A binder for this site on the CtsR family transcriptional regulator from Synergistaceae faces a problem of mixed chemistry: the largely helical surface combines leucine and isoleucine side chains, which favor burial, with polar and charged groups, which need water or a partner. All structures here are predictions, and every outcome comes from scoring their interfaces rather than from measurement.

The target sequence is: MSASSLTSKIEEYIEQLLEENGSGAISLRRKDLAELFECVPSQINYVLRSKFAPENGFLVESQRGGHGYIRVVQLTFKNCDEEVTHIQDLIGSRTSEQESKRLLMNLQNRKLLSARERLLIEVALRSQDENGRALFDVSIHKREIMRAALLKKLLTSLALS

The starting binder sequence is: NSLRMVKFLYVIYLTYGGISDGFVEALKALSEEDYEEFKKFAYENAGDDQIELTEKLFEAYDQ

Predicted starting complex, target first:
């Protein structure tokens, strides 16, 4: 490898596959990667463990069935910024603070959100609402529109991950 | 994963009460295995006052 390490080339290849897939998830065999890059499987494991860790925004999991496939999932929110989602149709253009709290609690009670996720979403929604009111004197009607927009993005990202 | 999205859509549906063509299409896109798992989830998580909404969803799916 002239200017790039083998690790970097493997990383770039996996990232390219994730971008080409569009869903932010791919299935691979460590054996196939090792053959492609003419390296030992431990080098593939190193790249997965070091470059595709959760702290870098990725999840690597074994696929059911045990056929040697792994799944690499990108957990960034860029994949959902431009998507039209079914959540948008169901929540609608506005939501009150009371309605959003009820939805988040309903999601948590059915184990679709963790308590930590619910808390962070509520903090984000409240912070946006208070800033709109206190700093910019945004009317309650407009703040309800802003709340719905942010809630849709956050829930869409979580539902897709 | 499609099943996770559909579960989210269902809870939003229970909360806001509106159904959409997009939700029904997402439900129809599930595999048979995921659809049966979603049905189980829906009935396990529907309160007594939400059974009617849940049945209306599945009626829309069956069309």
């Amino acid at each position: 490898m002239s200017a790039s390490s083998l690790t970097s080339k493997i990383e770039e290849y996996i990232e390219q596959l994730l971008e080409e897939n569009g869903s932010g998830a791919i299935s691979l065999r460590r054996k196939d990667l090792a053959e492609l890059f003419e390296c030992v499987p431990s080098q593939i494991n190193y790249v997965l463990r070091s470059k595709f860790a959760p702290e870098n925004g990725f999840l690597v999991e074994s696929q059911r069935g045990g056929h040697g496939y792994i799944r690499v999932v990108q957990l960034t929110f860029k994949n959902c910024d431009e998507e039209v989602t079914h959540i948008q149709d169901l929540i609608g253009s506005r939501t009150s603070e009371q309605e959003s709290k009820r939805l988040l609690m309903n999601l948590q009670n059915r184990k679709l959100l963790s308590a930590r996720e619910r808390l962070l979403i509520e903090v984000a929604l409240r912070s946006q609402d208070e800033n709109g009111r206190a700093l910019f004197d945004v009317s309650i009607h407009k703040r309800e529109i802003m709340r719905a927009a942010l809630l849709k993005k956050l829930l869409t990202s979580l539902a897709l991950s | 994963n499609s099943l996770r999205m559909v579960k989210f859509l269902y809870v939003i549906y229970l909360t806001y009460g509106g159904i959409s063509d997009g939700f029904v299409e997402a439900l129809k896109a599930l595999s048979e295995e995921d659809y049966e798992e979603f049905k189980k989830f829906a009935y396990e998580n529907a309160g007594d006052d939400q059974i009617e909404l849940t049945e209306k969803l599945f009626e829309a799916y069956d069309q």

Each variant is compared with the reference, the best design up to that point, which is initially the starting binder. Replacements are always in the 63-residue binder, and every residue with a higher number belongs to the target.

The first variant has aspartate in place of Phe8, whose ring projects from binder helix 1 against target Leu107, Leu112, Leu113, Leu158 and Ala159. Predicted affinity is far lower. No reliable complex is obtained, probably because a short carboxylate cannot fill the space of the ring and is costly to bury among hydrocarbon side chains.

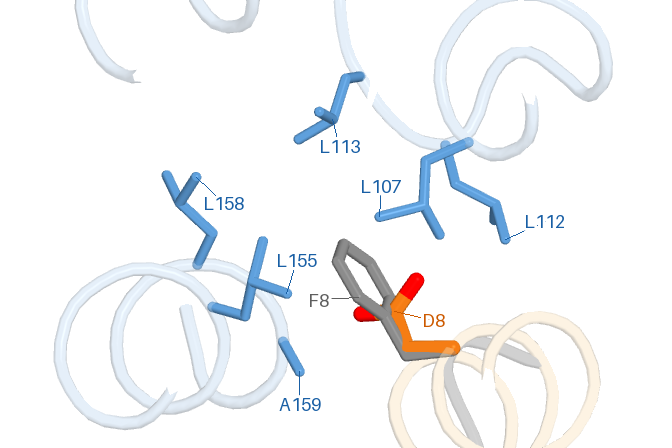
Aspartate (orange) in place of Phe8 (gray), overlaid on the reference pose, with target residues including Leu107, Leu112 and Leu158 in blue. Throughout, dashed lines are the polar contacts of just the one model drawn; the text goes by what most predictions agree on, which may be fewer bonds.

A combined variant carries valine in place of Met5, arginine in place of Phe41 and methionine in place of Gln50. Met5, in helix 1, touches target Ile87, Ala159 and Leu160; Phe41, in helix 3, meets Leu112; and Gln50, in helix 4, hydrogen-bonds to Arg110. The variant is inferior by the score. Its placement is uncertain, and although lost nonpolar contact or a new positive charge near Arg110 could contribute, no single replacement can be blamed.

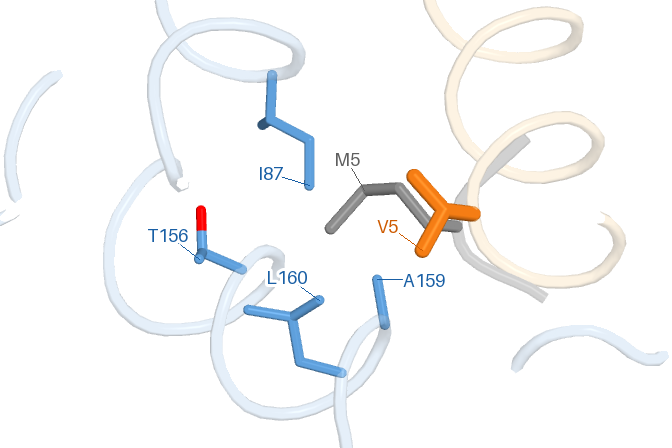
Valine in place of Met5, with target Ile87, Thr156, Ala159 and Leu160.

Valine in place of Leu9 alters a helix 1 residue that lies against target His86, Ile87 and Leu90. The modelled interaction gets much weaker, and the binder has no dependable pose. Valine branches next to the backbone, which may suit this helical position poorly, so smaller size need not be the cause.

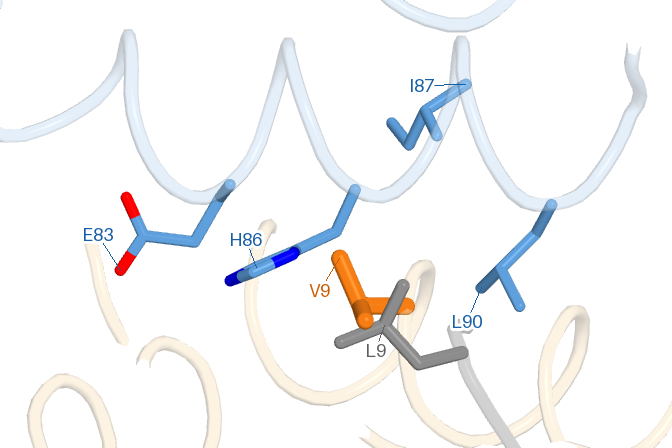
Valine in place of Leu9, with target His86, Ile87 and Leu90.

Serine in place of Gly18 adds a small side chain to a binder loop that only grazes target Leu90. Predicted affinity is about the same, and the reference is kept. Serine is just as peripheral, which may explain the result, while binder Tyr16 loses contact with target Leu103.

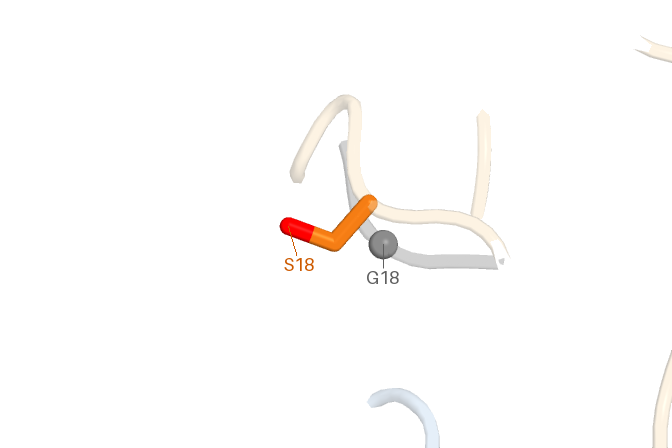
Serine in place of Gly18, with no target residue near enough to be drawn.

In the same loop, lysine in place of Ser20 changes a residue in marginal contact with target Asp89 and Leu90. This variant is expected to be a weaker binder. Its pose is unresolved, and the sparse original contacts do not explain the decline, particularly as lysine might have paired with Asp89.

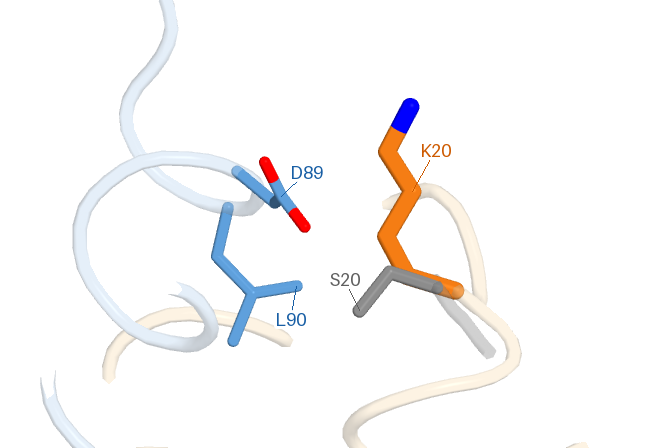
Lysine in place of Ser20, with target Asp89 and Leu90.

Another variant combines isoleucine in place of Phe8, tryptophan in place of Phe41 and glutamate in place of Gln50. On the target, the original residues contact the leucine cluster around Leu107, the side chain of Leu112 and that of Arg110, respectively. Predicted affinity is lower, with no trustworthy arrangement of the chains. Removal of the Phe8 ring is a plausible cause, given the aspartate result, but this variant does not separate the replacements.

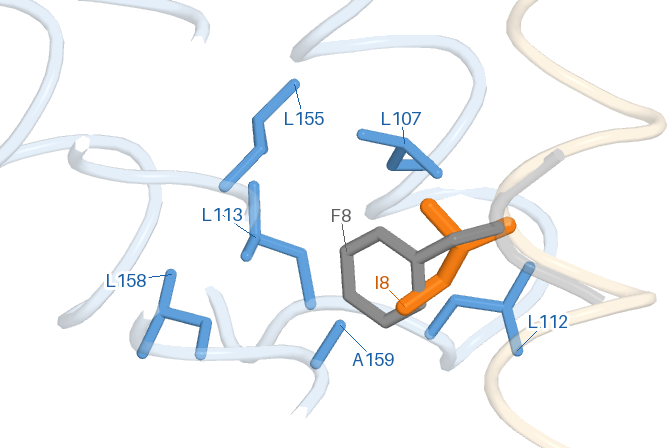
Isoleucine in place of Phe8, with target Leu107, Leu112, Leu113 and Leu158.

Threonine in place of Asn45 affects a helix 3 residue that rests against target Arg110 and forms a backbone hydrogen bond with it. The variant is comparable by the score and is not retained. Both contacts persist, suggesting that they depend little on the side chain. Elsewhere, binder Tyr16 reaches target Glu99, while binder Arg4 and Val11 lose contact with Ala159 and Leu112, respectively.

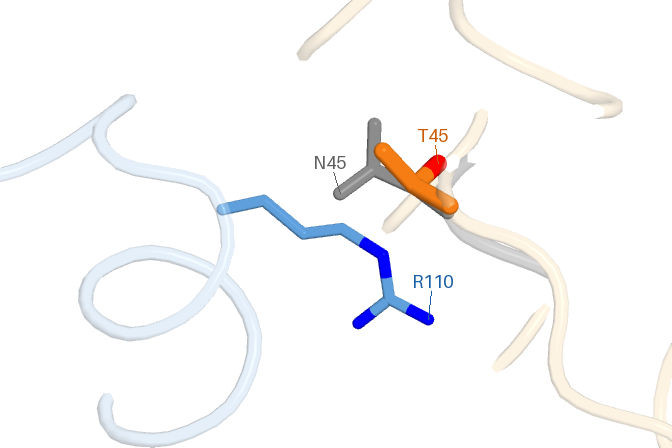
Threonine in place of Asn45, with target Arg110.

Tyrosine in place of Ile12 puts an aromatic ring at a helix 1 position surrounded by target Ile87, Leu90, Ile91 and Leu103. The result is far inferior by the score. The prediction does not settle on a binding mode; presumably the long, hydroxyl-tipped ring does not fit this aliphatic pocket.

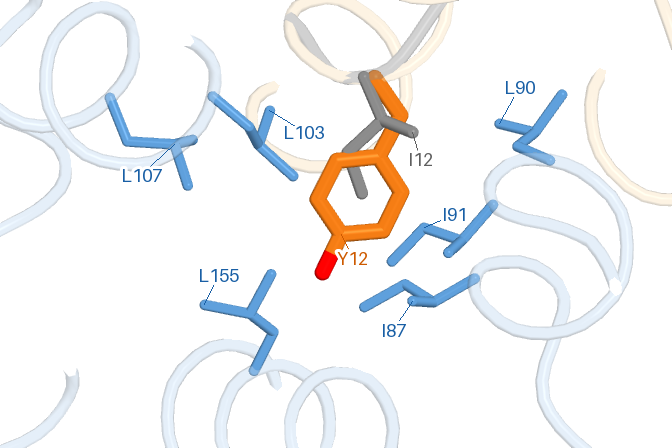
Tyrosine in place of Ile12, overlaid on the reference pose, with target Ile87, Leu90, Ile91 and Leu103.

In helix 2, threonine in place of Gly22 adds a side chain where the backbone hydrogen-bonds to target His86. The modelled interaction is essentially unchanged, so glycine stays. Threonine keeps that bond, leans on His86 and hydrogen-bonds to target Asp89, but these additions may only repay the cost of displacing water.

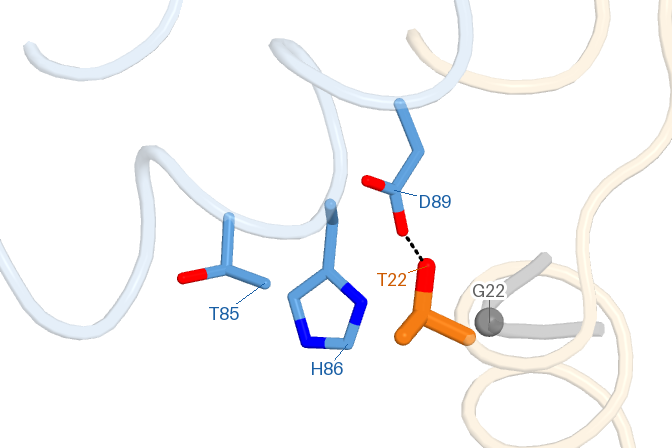
Threonine in place of Gly22, with target Thr85, His86 and Asp89.

Lysine in place of Ile12 returns to the position that contacts target Ile87, Leu90, Ile91 and Leu103. This variant is expected to be a much weaker binder and cannot be placed with confidence. Burying a charge is the likely penalty. Together with the tyrosine result, this suggests a pocket that prefers a compact, wholly nonpolar side chain.

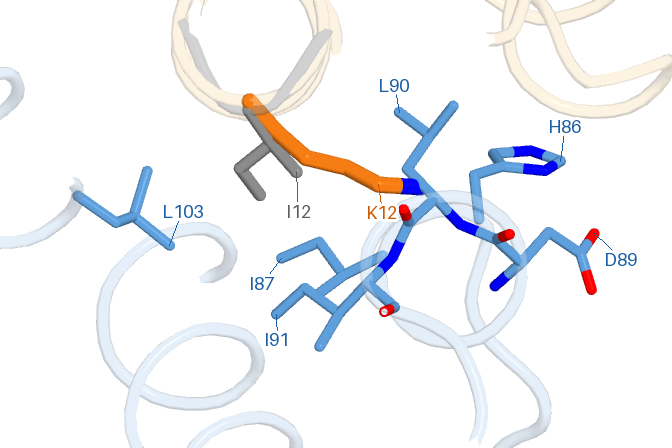
Lysine in place of Ile12, overlaid on the reference pose, with target Ile87, Leu90, Ile91 and Leu103.

Isoleucine in place of Ala26 enlarges a helix 2 residue that just brushes target His86. Predicted affinity is much lower, and no credible pose emerges. The branched side chain may crowd His86 or the binder's own helices, since a light contact does not necessarily mean there is spare room.

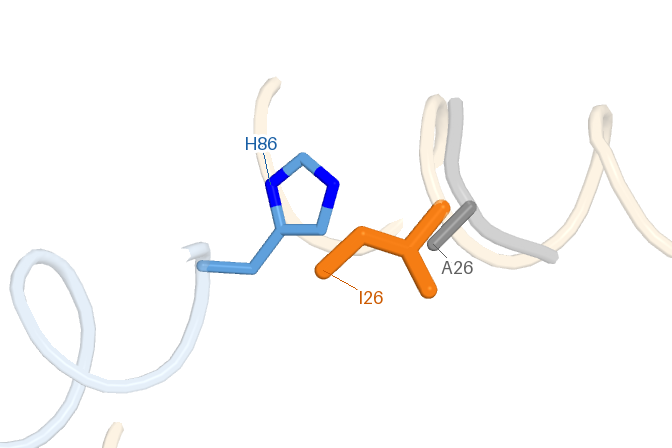
Isoleucine in place of Ala26, overlaid on the reference pose, with target His86.

Arginine in place of Gly18 revisits the loop position at the fringe of target Leu90. The modelled interaction gets stronger, and this variant becomes the reference. Arginine lies along Leu90 and hydrogen-bonds to the backbone of target Leu90 and Ile91, while binder Tyr16 gains packing against Thr95 and Glu99. Reach probably matters, as arginine can deliver hydrogen-bond donors to carbonyl groups too distant for serine.

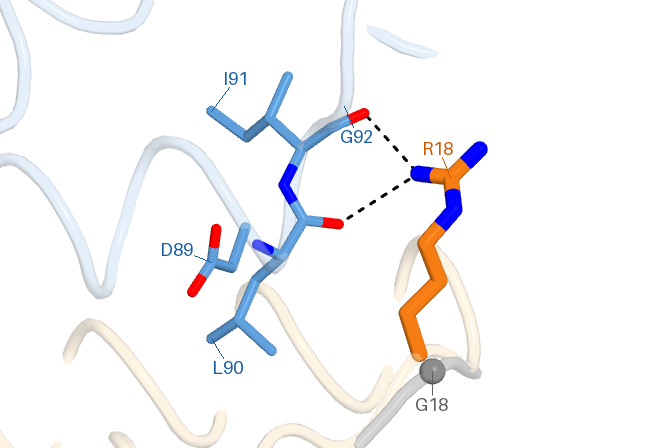
Arginine in place of Gly18, with target Asp89, Leu90, Ile91 and Gly92.

Serine in place of Tyr16 shortens a helix 1 residue that now contacts target Ile91, Thr95, Glu99 and Leu103 and hydrogen-bonds to Thr95. The variant is inferior by the score. Serine makes only a glancing contact with target Leu90, and binder Phe41 loses its contact with Arg110. A hydroxyl alone seems insufficient without the ring that positions it and covers the neighboring surface.

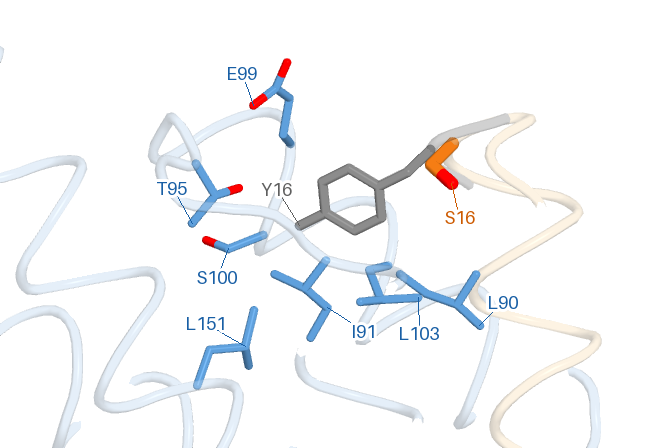
Serine in place of Tyr16, with target Leu90, Ile91, Thr95, Glu99 and Leu103.

Glutamate in place of Gln50, this time alone, changes the helix 4 amide that hydrogen-bonds to target Arg110. Predicted affinity is higher, and Glu50 joins Arg18 in the reference. The hydrogen bond becomes a salt bridge, although binder Thr15 no longer packs against target Arg102. Adding a complementary charge with little change in shape is the likely benefit, which suggests that the earlier combination containing Glu50 suffered from its other replacements.

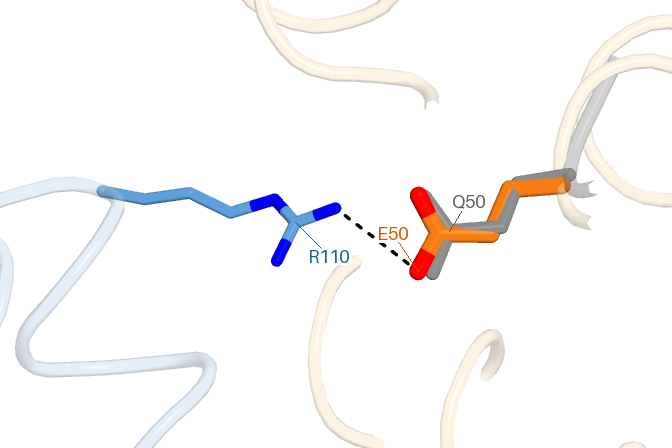
Glutamate in place of Gln50, with target Arg110.

Lysine in place of Ala46 lengthens a loop residue that scarcely reaches target Arg110. The variant is about level by the score and is not carried forward. Lysine brings a like charge close to Arg110, and the backbone hydrogen bond from binder Asn45 is lost. The flexible side chain may stay hydrated enough to soften the repulsion.

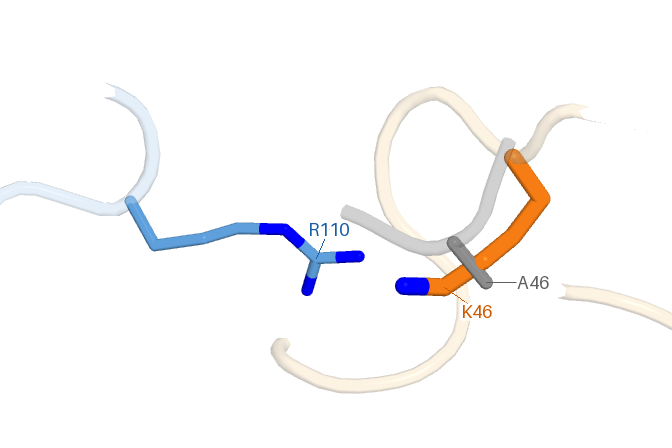
Lysine in place of Ala46, with target Arg110.

Glutamate in place of Lys7 reverses the charge of a helix 1 residue lying against target Leu112. Predicted affinity hardly moves, and the reference stands. Glutamate keeps the contact, while binder Thr15 loses its backbone hydrogen bond to target Arg102. The Leu112 contact probably uses the methylene groups common to both side chains.

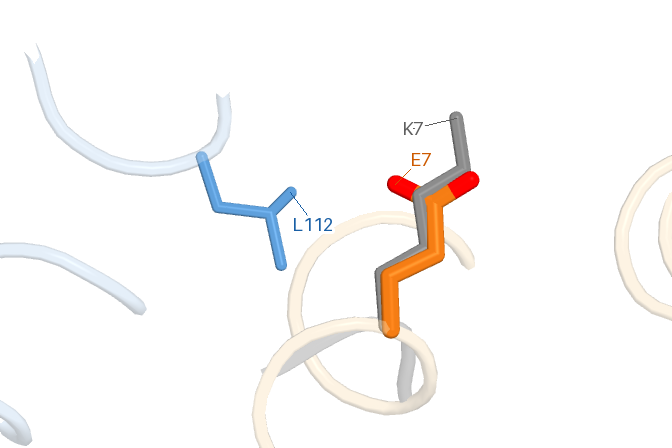
Glutamate in place of Lys7, with target Leu112.

A further variant has serine in place of Met5, alanine in place of Leu9 and tryptophan in place of Phe41. In the reference, Met5 touches target Ile87, Ala159 and Leu160; Leu9 meets His86, Ile87 and Leu90; and Phe41 rests on Arg110 and Leu112. The combination is superior by the score and becomes the reference.

Ser5 hydrogen-bonds to target His86, Ala9 only skims the former partners of leucine, and Trp41 keeps the contacts of phenylalanine. Binder Ile12, Thr15 and Ala26 also gain packing against target Ile91, Arg102 and His86, respectively. Smaller side chains on helix 1 may let the binder settle closer, and the larger ring may cover more surface, but the credit cannot be divided. The contrast with valine at position 9 could reflect either alanine's greater preference for helices or the accompanying replacements.

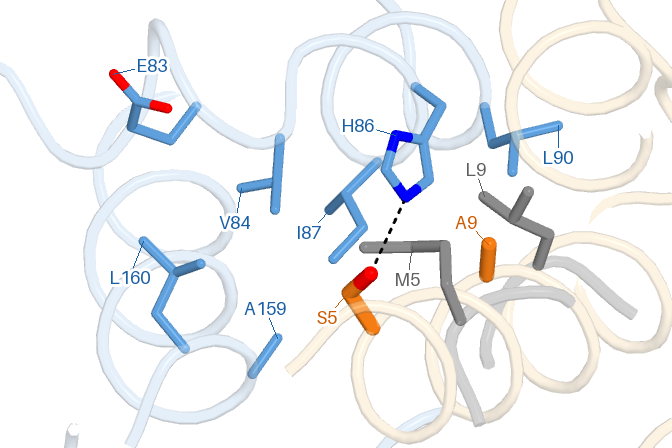
Serine in place of Met5 and alanine in place of Leu9, with target His86, Ile87, Leu90, Ala159 and Leu160.

Leucine in place of Asn45 puts a nonpolar side chain at the position that packs against target Arg110 and bonds to it through the backbone. The modelled interaction is of similar strength, and asparagine is kept. Both contacts survive, although binder Val11 and Thr15 lose packing against Arg110 and Arg102, respectively. As with threonine, the backbone appears to matter more than the side chain.

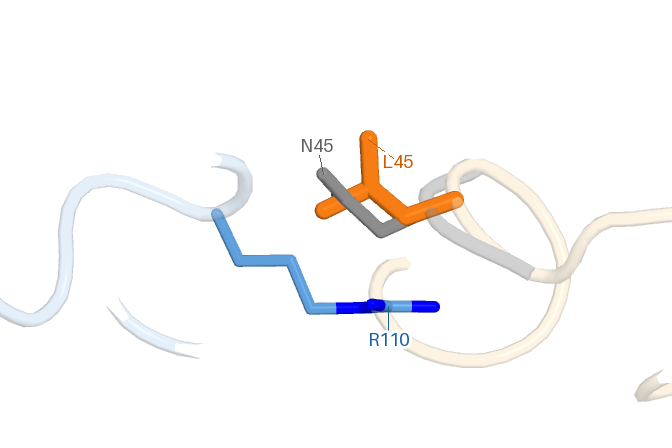
Leucine in place of Asn45, with target Arg110.

Glutamine in place of Ser5 extends the residue that hydrogen-bonds to target His86. The variant is expected to bind about as well, leaving the reference unchanged. Glutamine gives up that bond and touches target Ala159, which binder Arg4 ceases to contact. These exchanges may roughly cancel, implying that the serine hydrogen bond is dispensable.

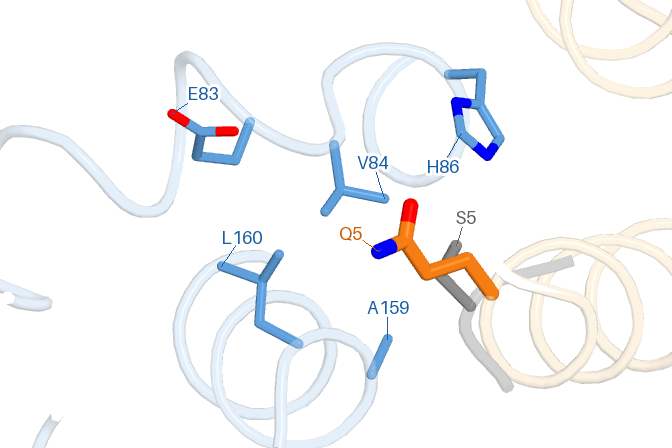
Glutamine in place of Ser5, with target His86, Ala159 and Leu160.

The best design overall carries Ser5, Ala9, Arg18, Trp41 and Glu50. It is far superior to the starting binder by the score, and its interface is predicted with confidence.

Its sequence is: NSLRSVKFAYVIYLTYGRISDGFVEALKALSEEDYEEFKKWAYENAGDDEIELTEKLFEAYDQ

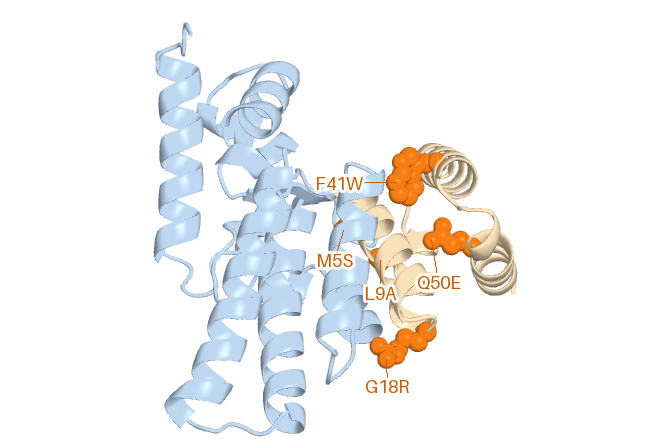
The whole final complex, with the target in pale blue, the binder in pale orange and the side chains that differ from the start as orange spheres.

For this target, the predictions favor a binder whose helix 1 supplies a well-fitted hydrophobic core: phenylalanine at position 8 against target Leu107, Leu112, Leu113 and Leu158, a compact aliphatic residue at 12 among Ile87, Leu90, Ile91 and Leu103, and tyrosine at 16 reaching Thr95. Around that core, they favor a long hydrogen-bond donor at binder position 18 for the target backbone at Leu90 and Ile91, and a carboxylate at 50 for Arg110. Serine at 5, alanine at 9 and tryptophan at 41 are supported as a set, with glutamine serving about equally at 5. Binder positions 7, 22, 45 and 46 tolerate the replacements examined without predicted gain. The predictions argue against charge at binder positions 8 and 12, tyrosine at 12, valine at 9, isoleucine at 26, lysine at 20 and loss of the ring at 16.